The binder covers a patch of ABC-three component system middle component 4, a protein from Paenibacillaceae, where one face of a helix lies beside strands. The surface mixes hydrophobic side chains with polar and charged ones.

Target sequence: MNKLPFIIPERDLNLRISVVVMILDRLSYTKRKKVNLNLDKLAIYEFLVTQPFVLHELAKNDSKLPYFTLQENEKGSVRTKYINKKSLIDYSSIKELLQILLIYQFVKIERDKNEFFYVITEEGTEFIGEVESDYLYRVRELCDVISNFPNMSSSNLKKLINPILGV

Starting design, a helical minibinder of 70 residues: STMEAIKNFVKDLQKQGVPEKVIEVMLQIILLNLAIYGDKMPIDDVLEEAQEYLKLLQEEEKAKEEKENN

Predicted starting complex, target first:
Amino acid sequence: MNKLPFIIPERDLNLRISVVVMILDRLSYTKRKKVNLNLDKLAIYEFLVTQPFVLHELAKNDSKLPYFTLQENEKGSVRTKYINKKSLIDYSSIKELLQILLIYQFVKIERDKNEFFYVITEEGTEFIGEVESDYLYRVRELCDVISNFPNMSSSNLKKLINPILGV
Amino acid sequence: STMEAIKNFVKDLQKQGVPEKVIEVMLQIILLNLAIYGDKMPIDDVLEEAQEYLKLLQEEEKAKEEKENN
Repeated sequence: MNKLPFIIPERDLNLRISVVVMILDRLSYTKRKKVNLNLDKLAIYEFLVTQPFVLHELAKNDSKLPYFTLQENEKGSVRTKYINKKSLIDYSSIKELLQILLIYQFVKIERDKNEFFYVITEEGTEFIGEVESDYLYRVRELCDVISNFPNMSSSNLKKLINPILGV
Repeated sequence: STMEAIKNFVKDLQKQGVPEKVIEVMLQIILLNLAIYGDKMPIDDVLEEAQEYLKLLQEEEKAKEEKENN
């Protein structure tokens, strides 16, 4: 019996909440303690940790990016070969998610140099620390891979991703 | 101005006795709309959306109090 290799995050709100809170927990700040996650980065990193094949292709194509090993169930994601660049960021969908996270107090918005950033709260850290899931432990590992990327803009990230998606 | 409208919104909530932590959540919802839409969403619409969330939270608190008193 064949089963889908991943649960699609936009179809399981509780799973998507957990994935995004994990991203906030691991990636809200750079290693130099500067705010990191603007809206575009948040959406891009959600895409990368739910599509590890694409993240792996990024690391193969740029020796400055950290190495990691794909799991077997991550190698067969056919959907990533047909995703165009317009589907990376759905502002309506991510707004709805962020409103939920704000009401639960899992996220806080901080302003830096006229730009808005999204950062984990203590409540968010407690929430994600209580979750026990092999999938979310893998998401954490992928976030830690991303944390070792050189600091780059969302525009530069898109330029690296788009060739992999075939655009 | 946008900042003046937001300050008046906060003052009105303070006069209503809304707890400061709830006011902070409402401000974060306002900031989210400003971050996503900028000046494409009029400030009056941004504030109206925040007030709708506030009303929902207040109705939930009243329903919770009625259950506890029964």

The binder's second and third helices meet the target's helical residues Lys95, Gln99, Leu102 and Ile103, and the second also reaches target Ile109, Phe116 and Tyr118 on the strands. All structures and binding effects here are computed, with a score standing in for experiment. Each mutant is compared with its parent, the best design up to that point.

## Mutant 1: position 28

Changing glutamine 28 to tyrosine, in the binder's second helix, is predicted to impair binding. The glutamine rests against target Leu102 and Ile109 and hydrogen-bonds to the Ile109 backbone. The mutant cannot be placed reliably, so loss of that bond is only a plausible explanation.

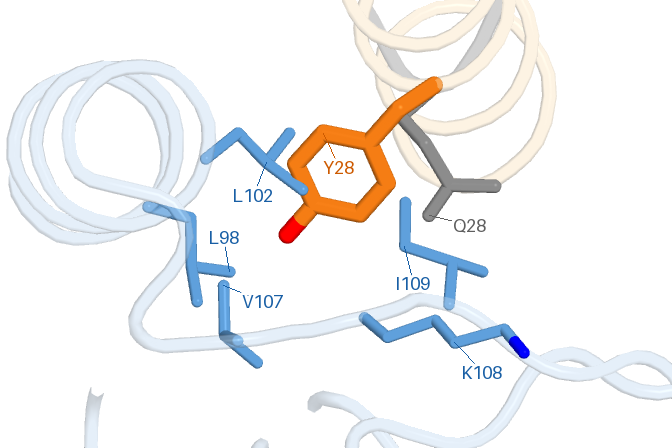
Glutamine 28 (gray, old) to tyrosine (orange, new), overlaid on the parent's pose, with target residues in blue, including Leu102, Lys108 and Ile109. Only one of the repeated predictions is pictured each time, with dashes for its possible hydrogen bonds; the text follows the consensus of the predictions, so the two can differ.

## Mutant 2: position 53

With tyrosine 53 to lysine, in the third helix, the modelled interaction gets much stronger, and this mutant becomes the parent. The tyrosine lies against target Gln99 and Ile103 and hydrogen-bonds to Gln99, whereas lysine only grazes them. Meanwhile, binder Ile29 gains contact with target Ile103, and binder Leu32 with target Lys95. Removing the ring may let the neighbouring helix settle more closely.

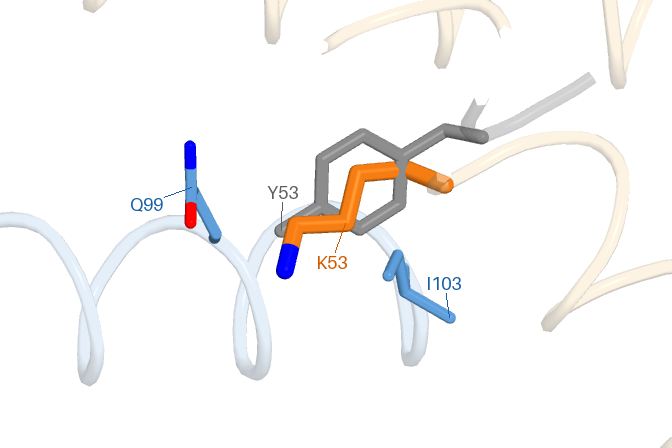
Tyrosine 53 to lysine, beside target Gln99 and Ile103.

## Mutant 3: position 32

Leucine 32 to tryptophan is far inferior by the score. This second-helix leucine sits at the heart of the interface, among target Lys95, Leu98, Gln99, Leu102, Ile109 and Tyr118. No dependable pose emerges with tryptophan, whose double ring is probably too large for the space.

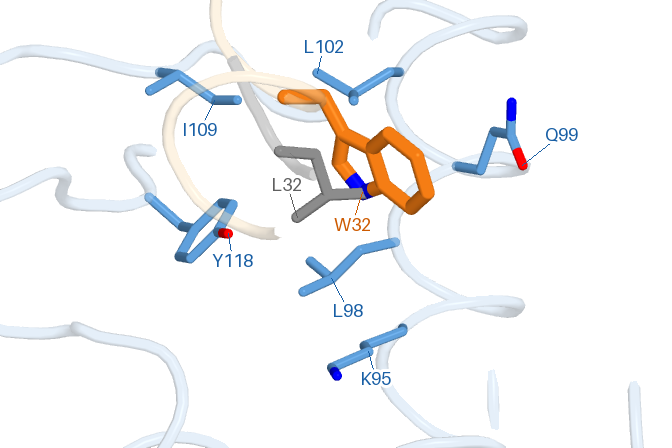
Leucine 32 to tryptophan, with target Leu98, Leu102, Ile109 and Tyr118.

## Mutant 4: position 32

Leucine 32 to asparagine is expected to reduce affinity. Asparagine still touches target Leu102 and Ile109 and forms a hydrogen bond to Tyr118, but gives up the rest of leucine's packing. One polar bond seems a poor trade for filling a largely hydrophobic site.

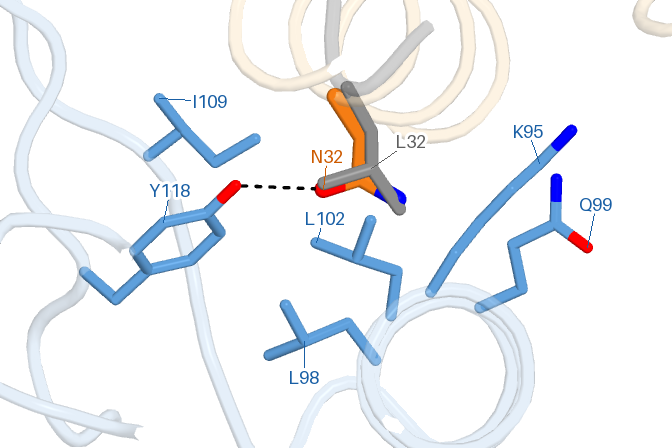
Leucine 32 to asparagine, near target Leu102, Ile109 and Tyr118.

## Mutant 5: position 33

The mutant carrying asparagine 33 to glutamate, in the second helix, is predicted to bind worse. Asparagine hydrogen-bonds to target Lys95; glutamate leans on that lysine, forms a salt bridge with it and hydrogen-bonds to target Gln99. However, binder Ile29, Leu32 and Ala35 lose contact with target Ile103, Ile109 and Phe116, respectively. The lost packing may outweigh the polar gains.

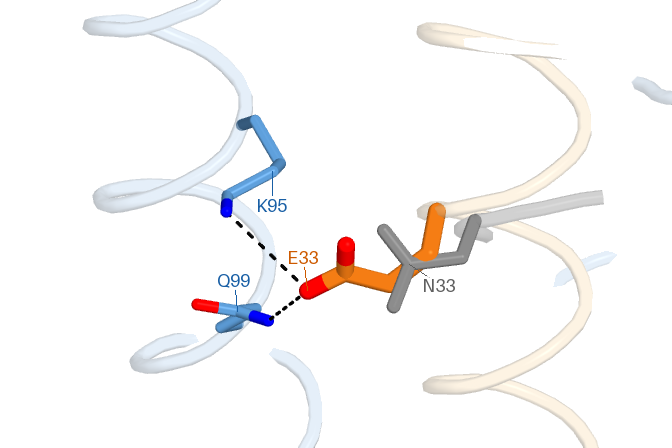
Asparagine 33 to glutamate, with target Lys95 and Gln99.

## Mutant 6: position 33

Asparagine 33 to alanine makes the modelled interaction weaker. Alanine scarcely reaches target Lys95, and its methyl group cannot keep the hydrogen bond. As with glutamate, binder Ile29 and Leu32 part from target Ile103 and Ile109, suggesting that asparagine helps seat the helix.

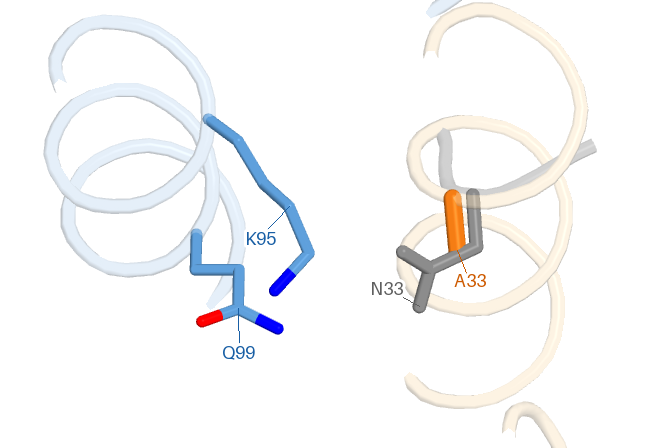
Asparagine 33 to alanine, with target Lys95 and Gln99.

## Mutant 7: position 2

Threonine 2 to isoleucine leaves predicted binding about the same. Neither side chain makes lasting contact with the target from this spot in the first helix, which probably explains the indifference. The parent keeps threonine.

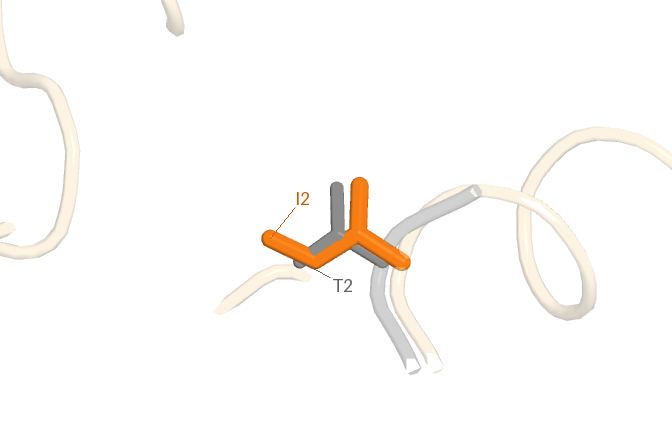
Threonine 2 to isoleucine, with no target residue near enough to show.

## Mutant 8: position 49

Glutamate 49 to arginine, in the third helix, is expected to reduce affinity sharply. Glutamate makes a salt bridge with target Lys95 and a hydrogen bond to target Gln99. The mutant's placement is uncertain, but reversing the charge would likely turn attraction to the lysine into repulsion.

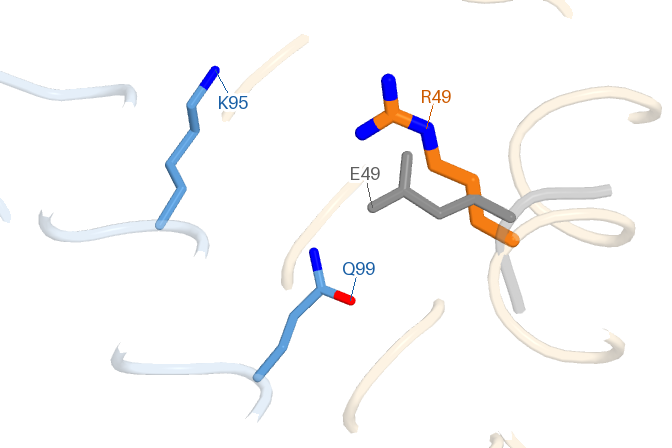
Glutamate 49 to arginine, near target Lys95 and Gln99.

## Mutant 9: position 25

Changing valine 25 to tyrosine is predicted to impair binding severely. From the second helix, the compact valine touches target Ile103 and the loop residue Gln105. A long aromatic side chain may not fit there, though the mutant gives no trustworthy pose in which to check.

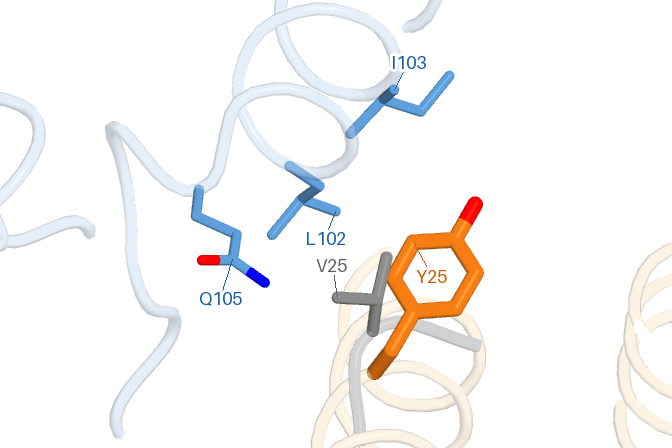
Valine 25 to tyrosine, beside target Leu102, Ile103 and Gln105.

## Mutant 10: position 32

With leucine 32 to alanine, the modelled interaction gets much weaker. No convincing bound arrangement appears, and alanine presumably leaves a gap where leucine meets target Leu98, Leu102 and their neighbours. Together with tryptophan and asparagine, this suggests that the site selects for both size and hydrophobicity.

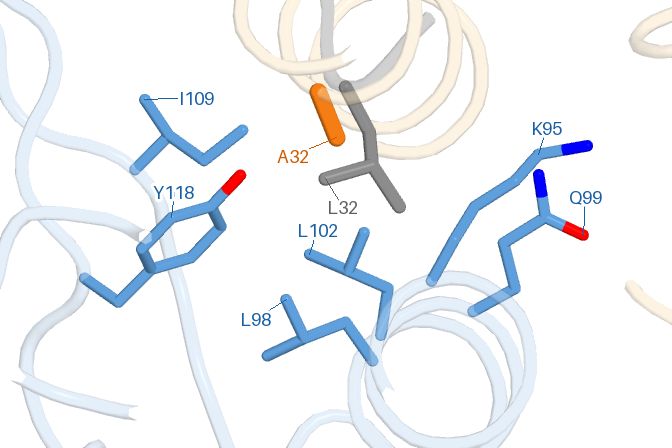
Leucine 32 to alanine, with target Leu98, Leu102, Ile109 and Tyr118.

## Mutant 11: position 35

Alanine 35 to glutamate, in the second helix, is level with the parent by the score and is not kept. Alanine touches target Phe116; glutamate also reaches target Leu39 and hydrogen-bonds to Tyr118. Elsewhere, binder Glu60 meets target Tyr104, while binder Ile29 and Leu32 lose target Ile103 and Ile109. Gains and losses appear to cancel.

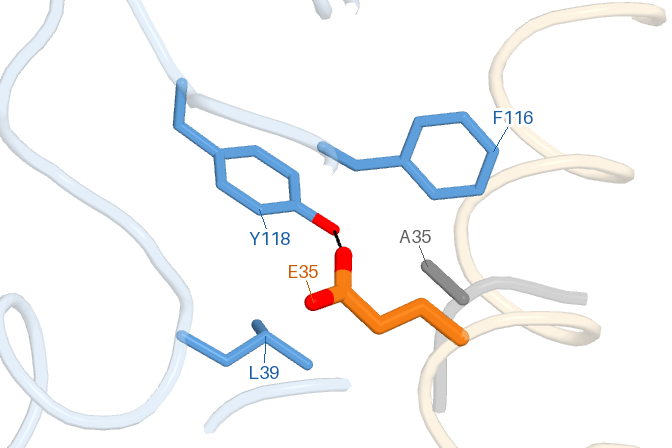
Alanine 35 to glutamate, among target Leu39, Phe116 and Tyr118.

## Mutant 12: position 60

Glutamate 60 to valine, in the third helix, is expected to enhance affinity and is carried forward. Glutamate only brushes target Tyr104, whereas valine sets a nonpolar surface against it. Binder Leu56 now meets target Ile103, and binder Glu61 and Lys64 hydrogen-bond to target Gln105. Closer engagement of this helix seems to outweigh the loss of contacts from binder Ile29 and Leu32 to target Ile103 and Ile109.

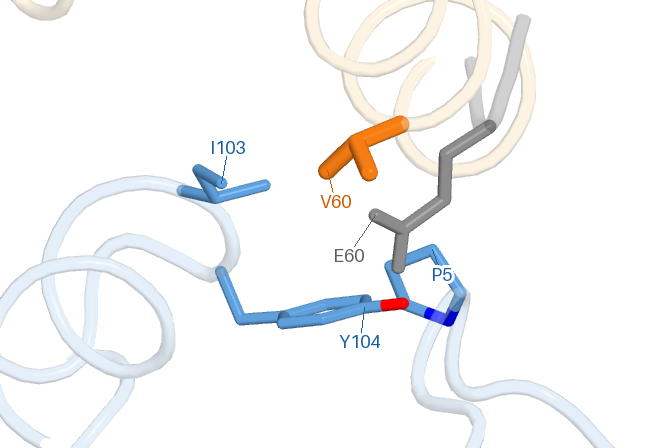
Glutamate 60 to valine, with the earlier binder overlaid on the new pose, near target Pro5, Ile103 and Tyr104.

## Mutant 13: position 35

Alanine 35 to tyrosine is inferior by the score. The ring keeps alanine's contact with target Phe116 and adds one with target Leu39, so the contacts do not account for the decline.

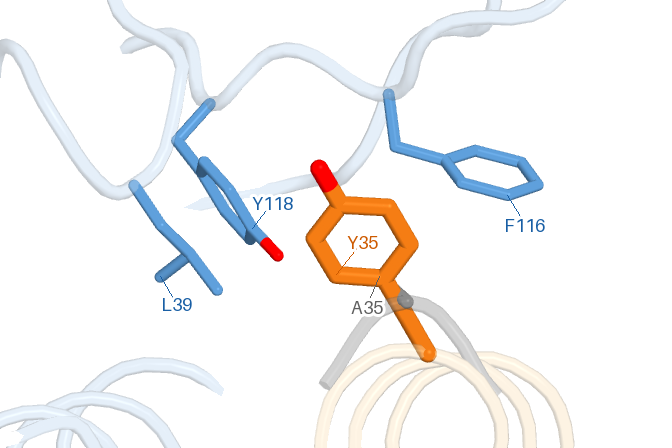
Alanine 35 to tyrosine, among target Leu39, Phe116 and Tyr118.

## Mutant 14: position 36

Changing isoleucine 36 to valine, in the second helix, is predicted to improve binding and gives a new parent. Though one carbon smaller, valine keeps target Leu39 and Lys95 and adds Tyr91. Target Gln99 gains packing from binder Ile29 and a hydrogen bond from binder Asn33, perhaps because the helix sits more snugly. There are possible costs: binder Gln28 leaves target Lys108, and binder Glu49 comes near the similarly charged target Glu96.

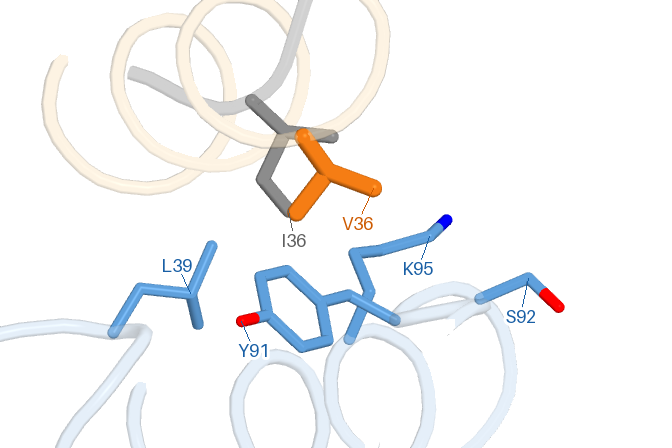
Isoleucine 36 to valine, with target Leu39, Tyr91, Ser92 and Lys95.

## Mutant 15: position 49

The mutant with glutamate 49 to aspartate is predicted to bind worse. Aspartate keeps the hydrogen bond to target Gln99 and avoids target Glu96, but loses the salt bridge to Lys95. Binder Asn33 also loses its bond to Gln99, and added packing by binder Gln28 and Lys53 does not compensate. Negative charge apparently needs glutamate's reach here.

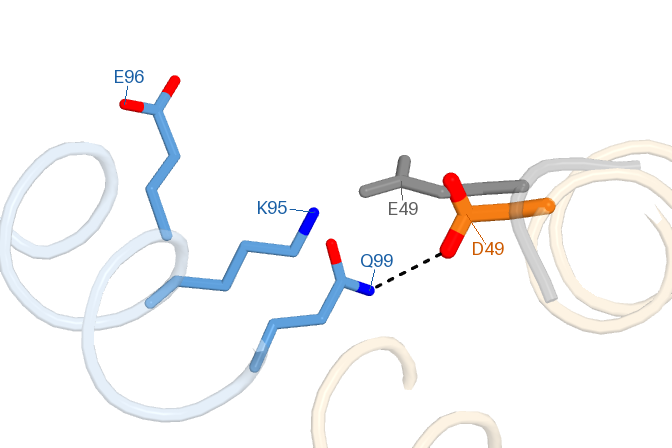
Glutamate 49 to aspartate, near target Lys95, Glu96 and Gln99.

## Mutant 16: position 28

Glutamine 28 to tryptophan weakens the modelled interaction. Tryptophan keeps target Leu102 and Ile109 and adds Lys108, but lacks the hydrogen bond to the Ile109 backbone. Binder Ile29 also loses target Leu102, and binder Asn33 its bond to target Gln99. Both aromatic changes at this position suggest that the backbone bond is worth more than bulk.

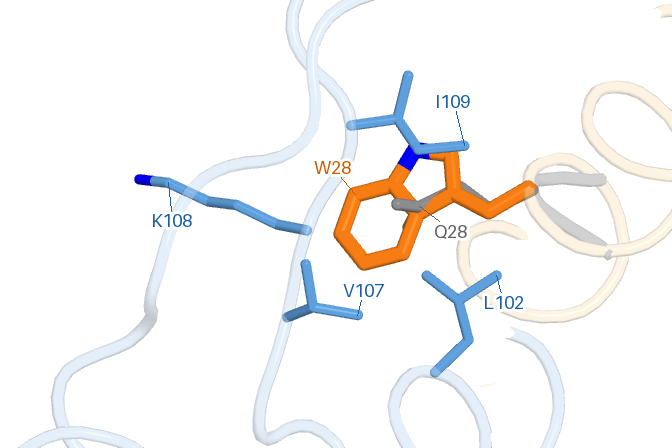
Glutamine 28 to tryptophan, beside target Leu102, Val107, Lys108 and Ile109.

## Mutant 17: position 29

Isoleucine 29 to tryptophan, in the second helix, is expected to reduce affinity greatly. Tryptophan retains target Gln99 and Leu102 and adds Ile103, while binder Ala35 gains target Phe116. Yet binder Gln28 and Val36 lose target Leu102 and Tyr91, and the salt bridge from binder Glu49 to target Lys95 breaks. The bulky ring may lever other parts of the interface apart.

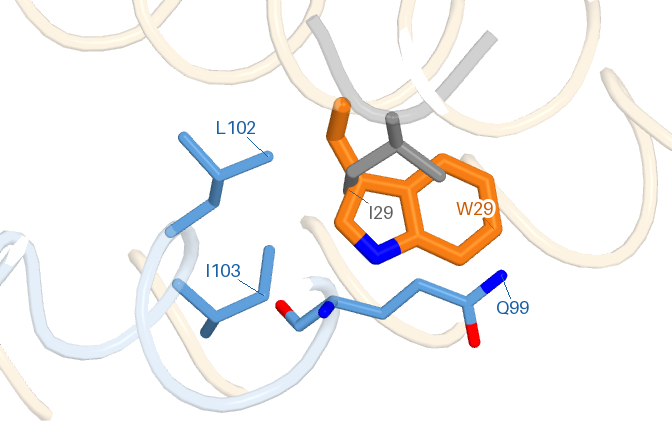
Isoleucine 29 to tryptophan, with target Gln99, Leu102 and Ile103.

## What the target wants from a binder

The best design is mutant 14, which combines tyrosine 53 to lysine, glutamate 60 to valine and isoleucine 36 to valine. It is predicted to bind far better than the starting design, and its interface is modelled with confidence.

Final sequence: STMEAIKNFVKDLQKQGVPEKVIEVMLQIILLNLAVYGDKMPIDDVLEEAQEKLKLLQEVEKAKEEKENN

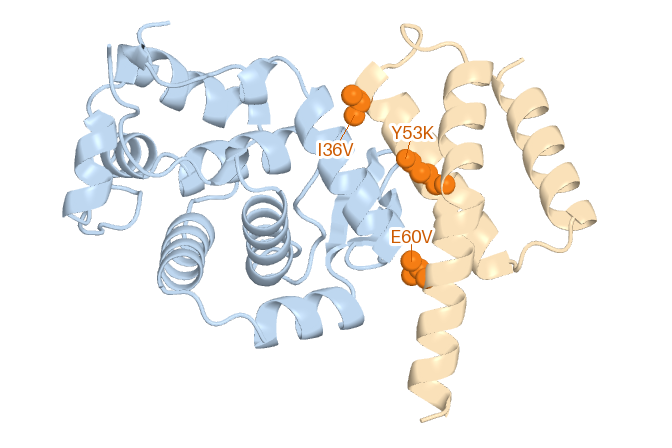
The whole final complex, with the target pale blue, the binder pale orange and the side chains that differ from the start as orange spheres.

The predictions favor a hydrophobic centre of moderately sized side chains on the binder's second helix. Leucine at 32 fills the site by target Leu98, Leu102 and Tyr118, supported by valine at 25, isoleucine at 29 and valine at 36. Around this centre they favor well-placed polar groups: glutamine at 28 for the backbone of target Ile109, and asparagine at 33 and glutamate at 49 for target Lys95 and Gln99. Along the third helix, lysine is preferred to tyrosine at 53, beside target Ile103, and valine to glutamate at 60, against target Tyr104.

The predictions argue against the aromatic side chains tried at binder positions 25, 28, 29, 32 and 35, against a tiny or polar residue at 32, against alanine or glutamate at 33, and against shortening the side chain or reversing the charge at 49. On this surface, an extra contact at one position seems to help only when the rest of the interface still fits well.